Side-chain swaps in a nanobody against a pyridoxamine 5'-phosphate oxidase domain protein

The surface this nanobody covers is built from two helices and the strands and loops beside them. It belongs to a pyridoxamine 5'-phosphate oxidase N-terminal domain-containing protein from a Patescibacteria bacterium.

Target sequence, possibly a single domain: MNLSKQQQDTILRASSKALATYSDIHGLNVVPVSTINMVNHHVVLCNYFMNKTHENIVHDHHVALACWSDGCGIQMKGTAQYHESGDLFEHMREGVARIHPERTLRGIIVITVDHIFDISLPNGV

Starting nanobody sequence: QVQLVESGGGLVQAGGSLRLSCAASGFTLSDADNAWYRQAPGKEREWVAAIEIGDGSTKYADSVKGRFTISRDNAKNTVYLQMNSLKPEDTAVYYCYVFGELEYWGQGTQVTVSA

Backbone model:
Amino acid sequence: MNLSKQQQDTILRASSKALATYSDIHGLNVVPVSTINMVNHHVVLCNYFMNKTHENIVHDHHVALACWSDGCGIQMKGTAQYHESGDLFEHMREGVARIHPERTLRGIIVITVDHIFDISLPNGV
Amino acid sequence: QVQLVESGGGLVQAGGSLRLSCAASGFTLSDADNAWYRQAPGKEREWVAAIEIGDGSTKYADSVKGRFTISRDNAKNTVYLQMNSLKPEDTAVYYCYVFGELEYWGQGTQVTVSA
């Protein structure tokens, strides 16, 4: 789906992000994520240290991602593809190396978003 | 069309301070990671500092830790590098780098630190 500018800003600017995956092999798995980018309405996550998450995505592409800051946030659901090569991977690898010279990009997770939900705290809480 | 314009360079005596600015147009800096690089004559570009989107986490090269501070003013769409206790070794052209959907480099601003 095409994301609104406000939805993109919320995703990119969130201080906390968590990715949920599942497969018959590892069951449910939830990991924090740090590096996030937005390329042509796709959410792009960086894999530095993930193992079970990578394997879950290969076997079952369904994912959920929560992004939040200070009581404001969104949850998204969609499908993910994992890449360790190709033009988008190389773009991410070069940019990550220039921002975080201490990290090695193992792969990227490209999420096509199907649904978005507001998970912000109610007013007056 | 994205433009990055660095300013605030110049000649300063050792021990002095400068603040570099990188003003962006055509792009929102808070949607991307930002970094400062520098290049002394005859040397490769050297990473100096970075500020991440999201929580605004900052990182510094060991050679500048405690002396330099990267920051961002979202209202002005500008990233800064505050440089204190400058040394002759800090003499370089300083470049703003932005990594988001696309990557961009500024044209650079000269910093010269005299003994």
């Amino acid at each position: 789906m095409n994301l609104s500018k406000q939805q993109q800003d919320t995703i990119l600017r969130a201080s906390s992000k968590a990715l949920a995956t599942y497969s018959d092999i590892h069951g449910l798995n939830v990991v924090p994520v740090s590096t996030i980018n937005m390329v042509n309405h796709h959410v792009v996550l960086c894999n530095y240290f993930m193992n079970k998450t990578h394997e879950n995505i290969v076997h079952d592409h369904h994912v959920a991602l929560a992004c939040w800051s200070d009581g404001c946030g969104i949850q998204m659901k969609g499908t993910a593809q994992y890449h360790e090569s190709g033009d988008l991977f190389e773009h991410m690898r070069e940019g990550v190396a220039r921002i975080h010279p201490e990290r090695t990009l193992r792969g990227i997770i490209v999420i096509t978003v199907d649904h978005i939900f507001d998970i912000s705290l109610p007013n007056g809480v | 069309q994205v433009q990055l314009v660095e300013s605030g360079g110049g000649l300063v005596q050792a021990g002095g301070s400068l603040r570099l600015s990188c003003a962006a147009s055509g792009f929102t800096l808070s949607d991307a990671d930002n970094a400062w690089y520098r290049q002394a004559p005859g040397k490769e570009r050297e990473w100096v500092a970075a500020i991440e989107i999201g929580d605004g986490s900052t990182k510094y090269a060991d050679s500048v830790k405690g002396r330099f501070t990267i920051s961002r003013d979202n209202a002005k769409n500008t990233v800064y590098l505050q440089m204190n206790s400058l040394k002759p070794e800090d003499t370089a052209v300083y470049y703003c780098y932005v990594f988001g959907e696309l990557e961009y480099w500024g044209q650079g601003t000269q910093v010269t630190v005299s003994a």

Every structure and every verdict on binding here comes from computer prediction, not measurement. Residues are numbered sequentially along each chain, without an antibody scheme, and CDR1, CDR2 and CDR3 are the nanobody's binding loops. Each candidate is made from the running best, initially the starting design, and compared with it.

Problem: What follows from swapping phenylalanine 99 to threonine in CDR3?

Solution: Predicted binding is far weaker. Phe99 lies against His91, Met92, Gly95 and Ile99 on a target helix, whereas the threonine candidate cannot be placed reliably. A small polar side chain probably cannot cover this largely nonpolar patch as the ring does.

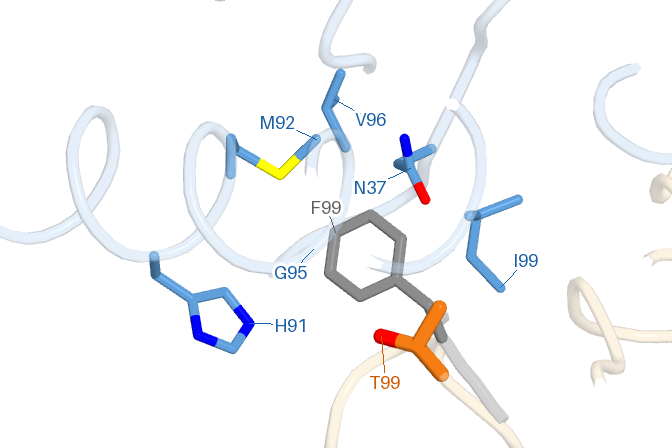
Phenylalanine 99 to threonine, with the old side chain gray, the new one orange, and target residues including His91, Met92, Gly95 and Ile99 blue. The close-ups each come from a single predicted structure, whose polar contacts are dashed; a bond that most other predictions lack is treated as absent in the text.

Problem: How does aspartate 31 to histidine, in CDR1, fare?

Solution: The swap is computed to be favorable and enters the running best. Asp31 forms salt bridges with target Lys5 and Arg13 but sits near the negative Asp9. His31 gives up those bridges, keeps contact with target Leu12, and both rests against Asp9 and hydrogen-bonds to it. Relief of charge repulsion seems to outweigh the lost bridges.

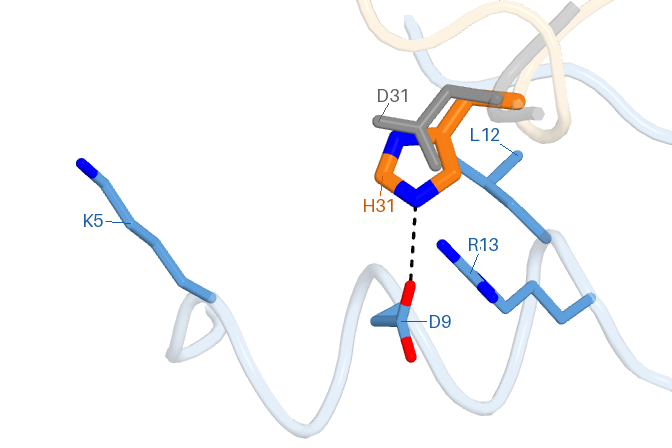
Aspartate 31 to histidine, beside target Lys5, Asp9, Leu12 and Arg13.

Problem: What is the effect of leucine 102 to histidine in CDR3?

Solution: The modelled interface improves, and His102 is carried forward. Either side chain only grazes target His91, but the backbone of binder Gly100 gains a hydrogen bond to that residue. The benefit may therefore be indirect, arising from how the loop sits.

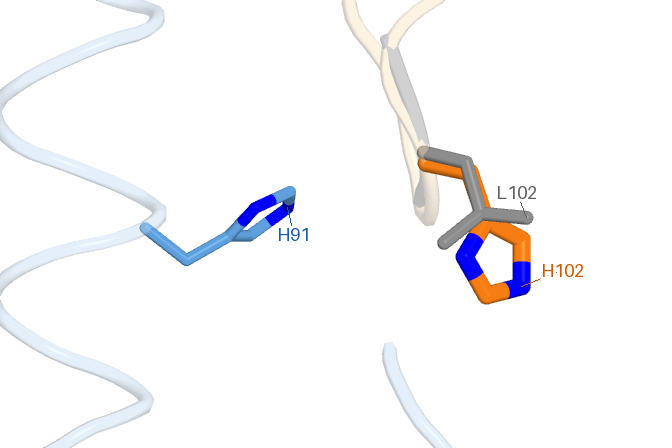
Leucine 102 to histidine, with target His91.

Problem: In CDR2, what comes of glycine 54 to methionine?

Solution: It is predicted to be very harmful. Gly54 skims the target from Leu12 to Ser15. Methionine reaches target Ser34, while binder Gly100 loses its bond to target His91, suggesting that making room for the side chain disturbs the fit elsewhere.

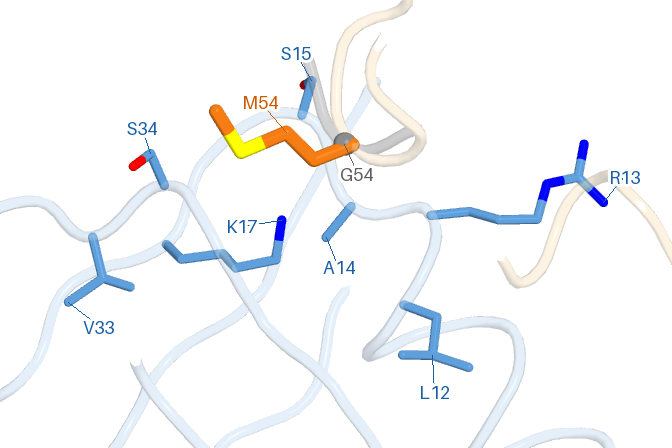
Glycine 54 to methionine, near target Leu12 through Ser15 and Ser34.

Problem: How does a candidate pairing glycine 54 to alanine with aspartate 55 to glycine, both in CDR2, compare?

Solution: Its predicted binding is weaker. Ala54 makes only faint contact with target Leu12, Ala14, Lys17 and Ser34, and Gly55 loses most of the aspartate's contact with target Ser15. Either swap could be responsible.

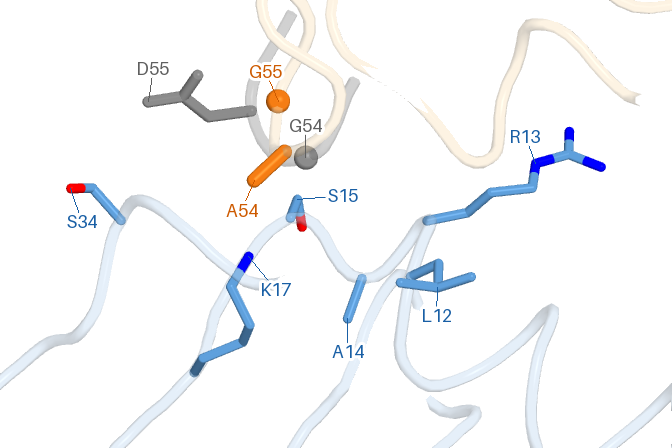
Glycine 54 to alanine and aspartate 55 to glycine, with target Leu12, Ala14, Ser15, Lys17 and Ser34.

Problem: What happens when isoleucine 53 to leucine in CDR2 accompanies glutamate 103 to glutamine in CDR3?

Solution: The pair is predicted to be helpful, and both swaps join the running best. Binder Glu103 has a salt bridge to target Arg98 but lies near the like-charged Glu94. Neutral Gln103 hydrogen-bonds to Arg98 and settles against target His91, bonding to its side chain and backbone. Leu53 brushes target Leu12, as isoleucine does, and also Ile36, while binder Ser30 loses contact with target Arg13. The glutamine offers the likelier explanation, but neither swap is tested alone.

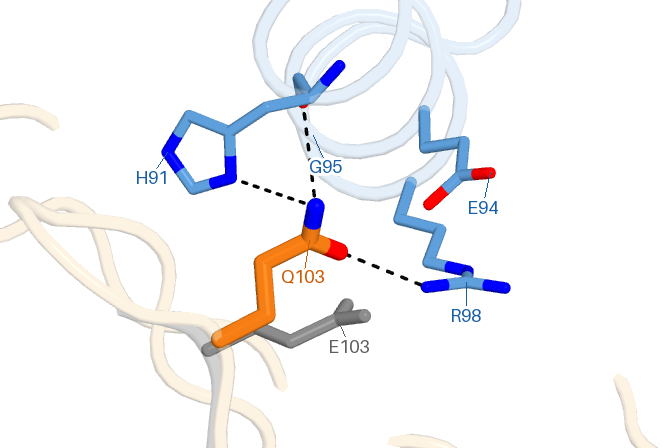
Glutamate 103 to glutamine, among target His91, Glu94, Gly95 and Arg98.

Problem: What does aspartate 55 to serine do in CDR2?

Solution: Predicted binding is about the same, so the running best stands. Contact with target Ser15 loosens, and binder Glu52 loses its hydrogen bond to target His100. Binder Ser30 and Leu53 gain contact with target Arg13 and Leu12, respectively, which may compensate.

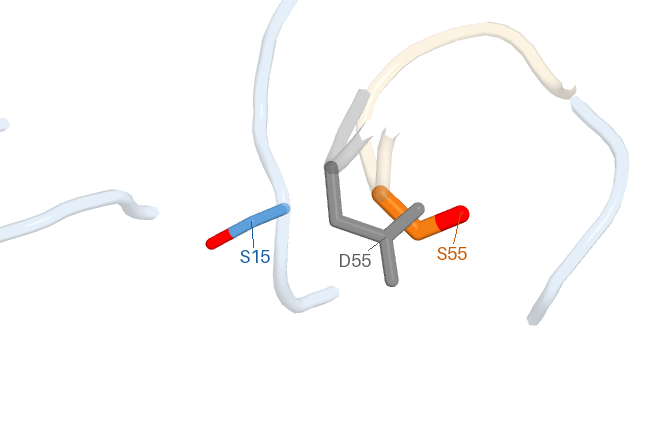
Aspartate 55 to serine, next to target Ser15.

Problem: How does the design respond to leucine 29 to isoleucine in CDR1?

Solution: The swap is predicted to be harmless, but brings no gain and is not kept. Neither residue holds a lasting contact with the target. Binder Lys59 loses a hydrogen bond to target His100 at no evident cost.

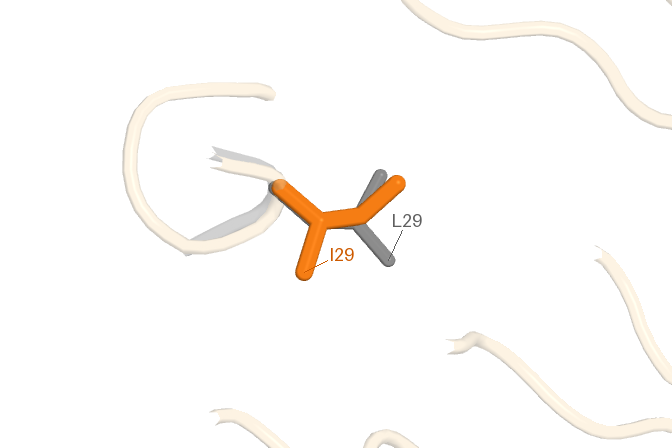
Leucine 29 to isoleucine, with no target residue near enough to draw.

Problem: What results from asparagine 34 to glycine in CDR1 together with lysine 59 to tryptophan in CDR2?

Solution: The pair is computed to be roughly neutral and is left behind. Binder position 34 stays at the fringe of target Ile99. Trp59 leans on target His100, giving up the lysine's hydrogen bond there and its salt bridge to target Glu102, but also removing a positive charge near target Arg103. These effects may cancel.

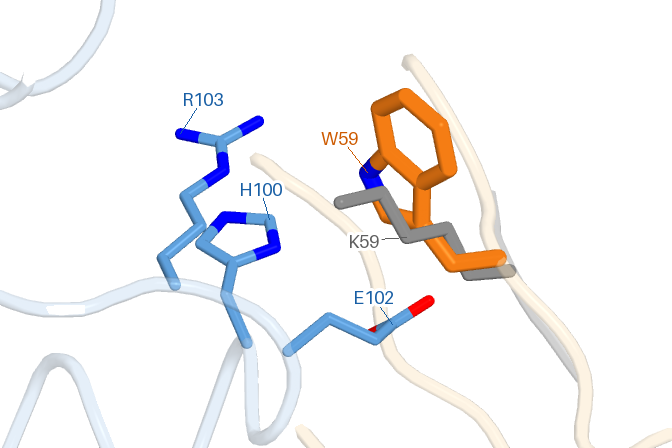
Lysine 59 to tryptophan, beside target His100, Glu102 and Arg103.

Problem: How do glutamate 52 to tyrosine and glycine 54 to serine fare together in CDR2?

Solution: The modelled interface deteriorates sharply. Tyr52 lies against target Ile99 and His100 and bonds to the Ile99 backbone, but the glutamate's hydrogen bond to His100 and salt bridge to target Arg103 disappear. Ser54 makes only glancing contacts. The nanobody shifts, its Phe99 and Gly100 losing interactions with target His91 and its Lys59 a bond to His100. The blame cannot be divided between the swaps.

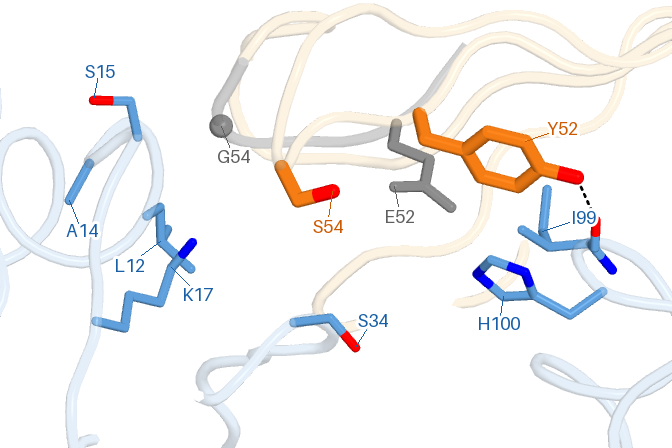
Glutamate 52 to tyrosine and glycine 54 to serine, with target residues including Ser15, Ser34, Ile99 and His100.

Problem: What is the outcome of glycine 100 to serine in CDR3?

Solution: This swap is computed to be unfavorable. The glycine backbone hydrogen-bonds to target Asn37 and His91, and serine keeps only the Asn37 bond. Although binder Leu53 gains contact with target Leu12, the loop may need glycine's flexibility to reach both partners.

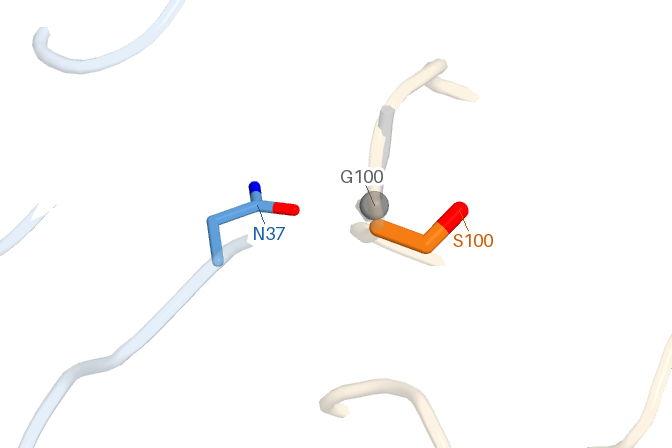
Glycine 100 to serine, by target Asn37.

Problem: What does reversing a CDR2 charge, aspartate 55 to lysine, bring?

Solution: Predicted binding hardly changes, and Asp55 stays. Lysine rests on target Ser15 just as aspartate does, and binder Leu53 gains contact with target Leu12. With serine also tolerated, charge appears to matter little here.

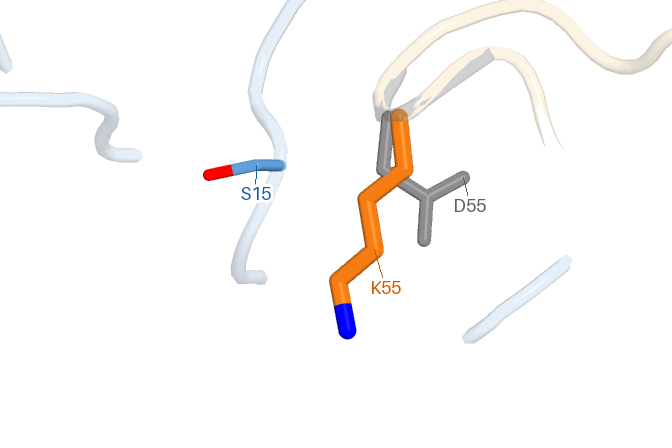
Aspartate 55 to lysine, alongside target Ser15.

Problem: How does leucine 53 to tryptophan, in CDR2, turn out?

Solution: It is computed to be strongly unfavorable. Where leucine lightly touches target Leu12 and Ile36, tryptophan presses on Leu12 and Arg13 and hydrogen-bonds to the Leu12 backbone. These added contacts do not explain the loss, though the ring may be too bulky.

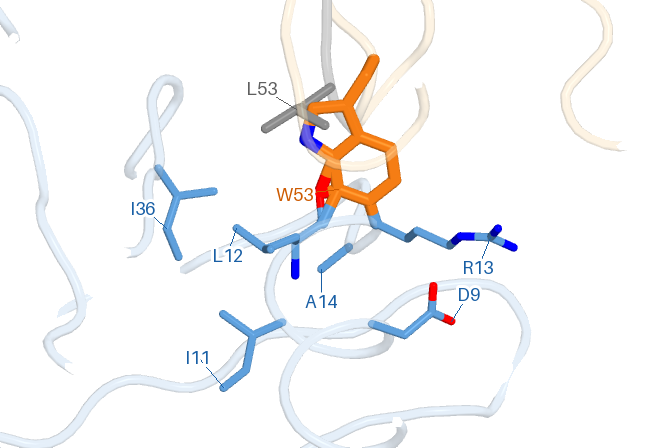
Leucine 53 to tryptophan, with target residues including Leu12, Arg13 and Ile36.

Problem: What follows from glycine 54 to isoleucine in CDR2?

Solution: Predicted binding is much weaker. Isoleucine replaces glycine's light touch with firmer contact on target Ser15 and Ser34, and binder His31 and Leu53 gain contact with target Arg13 and Leu12. The cost may lie in fitting a branched side chain into a loop shaped around glycine.

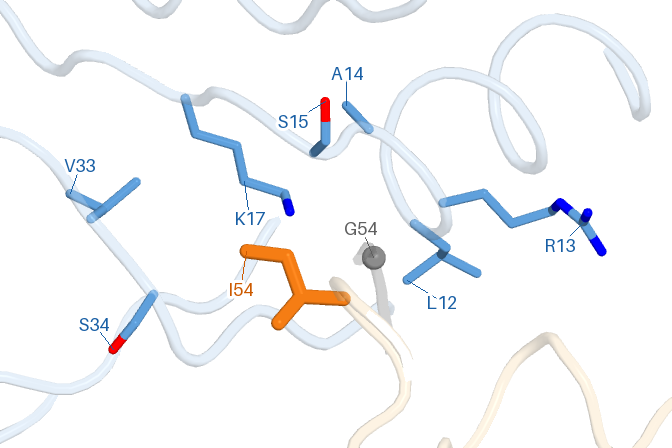
Glycine 54 to isoleucine, near target Leu12 through Ser15 and Ser34.

Problem: What about glycine 54 to glutamine, a polar choice at the same site?

Solution: The modelled interface deteriorates. Gln54 extends to target Lys17 and Ser34 and hydrogen-bonds to the Ser34 backbone, while binder Leu53 gains contact with target Leu12. The new bond may soften the loss relative to methionine or isoleucine, but glycine remains preferred.

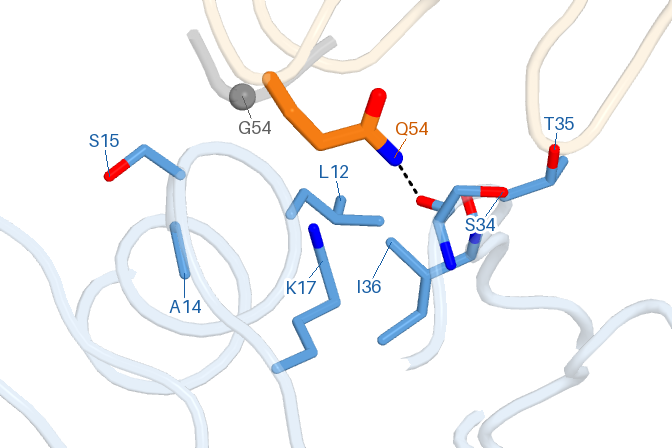
Glycine 54 to glutamine, with target residues including Ser15, Lys17 and Ser34.

Problem: In CDR1, what is the effect of aspartate 33 to tyrosine?

Solution: The swap is predicted to be severely harmful. Asp33 sits against target Ile99, and with tyrosine the model finds no dependable arrangement of the complex. There is probably too little room for an aromatic ring.

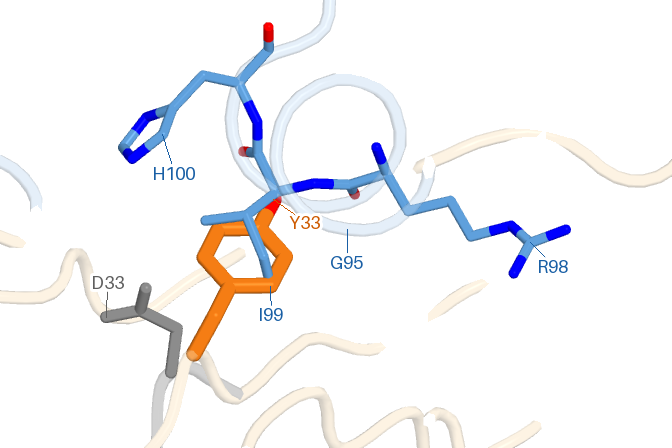
Aspartate 33 to tyrosine, laid onto the earlier design's pose, with target Gly95, Arg98, Ile99 and His100.

Problem: How does a candidate with tyrosine 97 to alanine and glycine 100 to glutamate, both in CDR3, fare?

Solution: Predicted binding is far weaker. In the running best, Tyr97 covers target Arg98 and Ile99, and Gly100 bonds to target Asn37 and His91. The candidate's placement is too uncertain to assign contacts. Losing the ring, constraining the loop, or both could account for this.

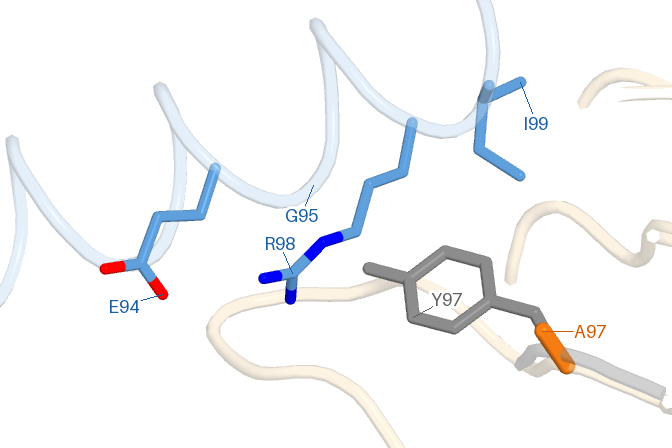
Tyrosine 97 to alanine, overlaid on the earlier design's pose, with target Glu94, Gly95, Arg98 and Ile99.

The best design overall carries aspartate 31 to histidine, isoleucine 53 to leucine, leucine 102 to histidine and glutamate 103 to glutamine. Its interface is modelled with confidence, and its predicted binding is far stronger than that of the starting nanobody.

Final sequence: QVQLVESGGGLVQAGGSLRLSCAASGFTLSHADNAWYRQAPGKEREWVAAIELGDGSTKYADSVKGRFTISRDNAKNTVYLQMNSLKPEDTAVYYCYVFGEHQYWGQGTQVTVSA

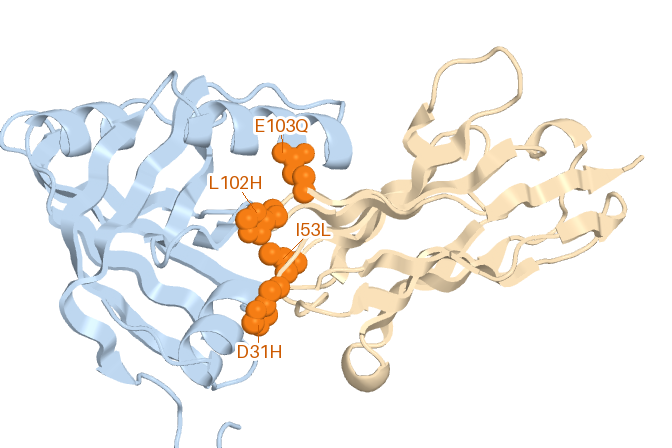
The whole final complex, with the target pale blue, the binder pale orange, and side chains that differ from the start as orange spheres.

Against this target, the predictions favor aromatic cover of the helix from His91 to Ile99, supplied by binder Phe99 and Tyr97, although only Phe99 is swapped alone. Framework Tyr37 and Trp47, never varied, extend that cover toward target Pro101. The backbones of binder Gly100 and Glu101 bond to target Asn37 and His91, and binder Glu52 pairs with target His100 and Arg103.

Near the acidic target residues Asp9 and Glu94, the predictions favor neutral hydrogen-bonding side chains: His31 and, with less certainty because it arrives with Leu53, Gln103. His102 appears to help indirectly, while binder positions 29, 55 and, as a pair, 34 and 59 tolerate the swaps tried. The predictions argue for keeping glycine at binder positions 54 and 100, and against trading the ring at 99 for a small polar group or placing large rings at 33 and 53.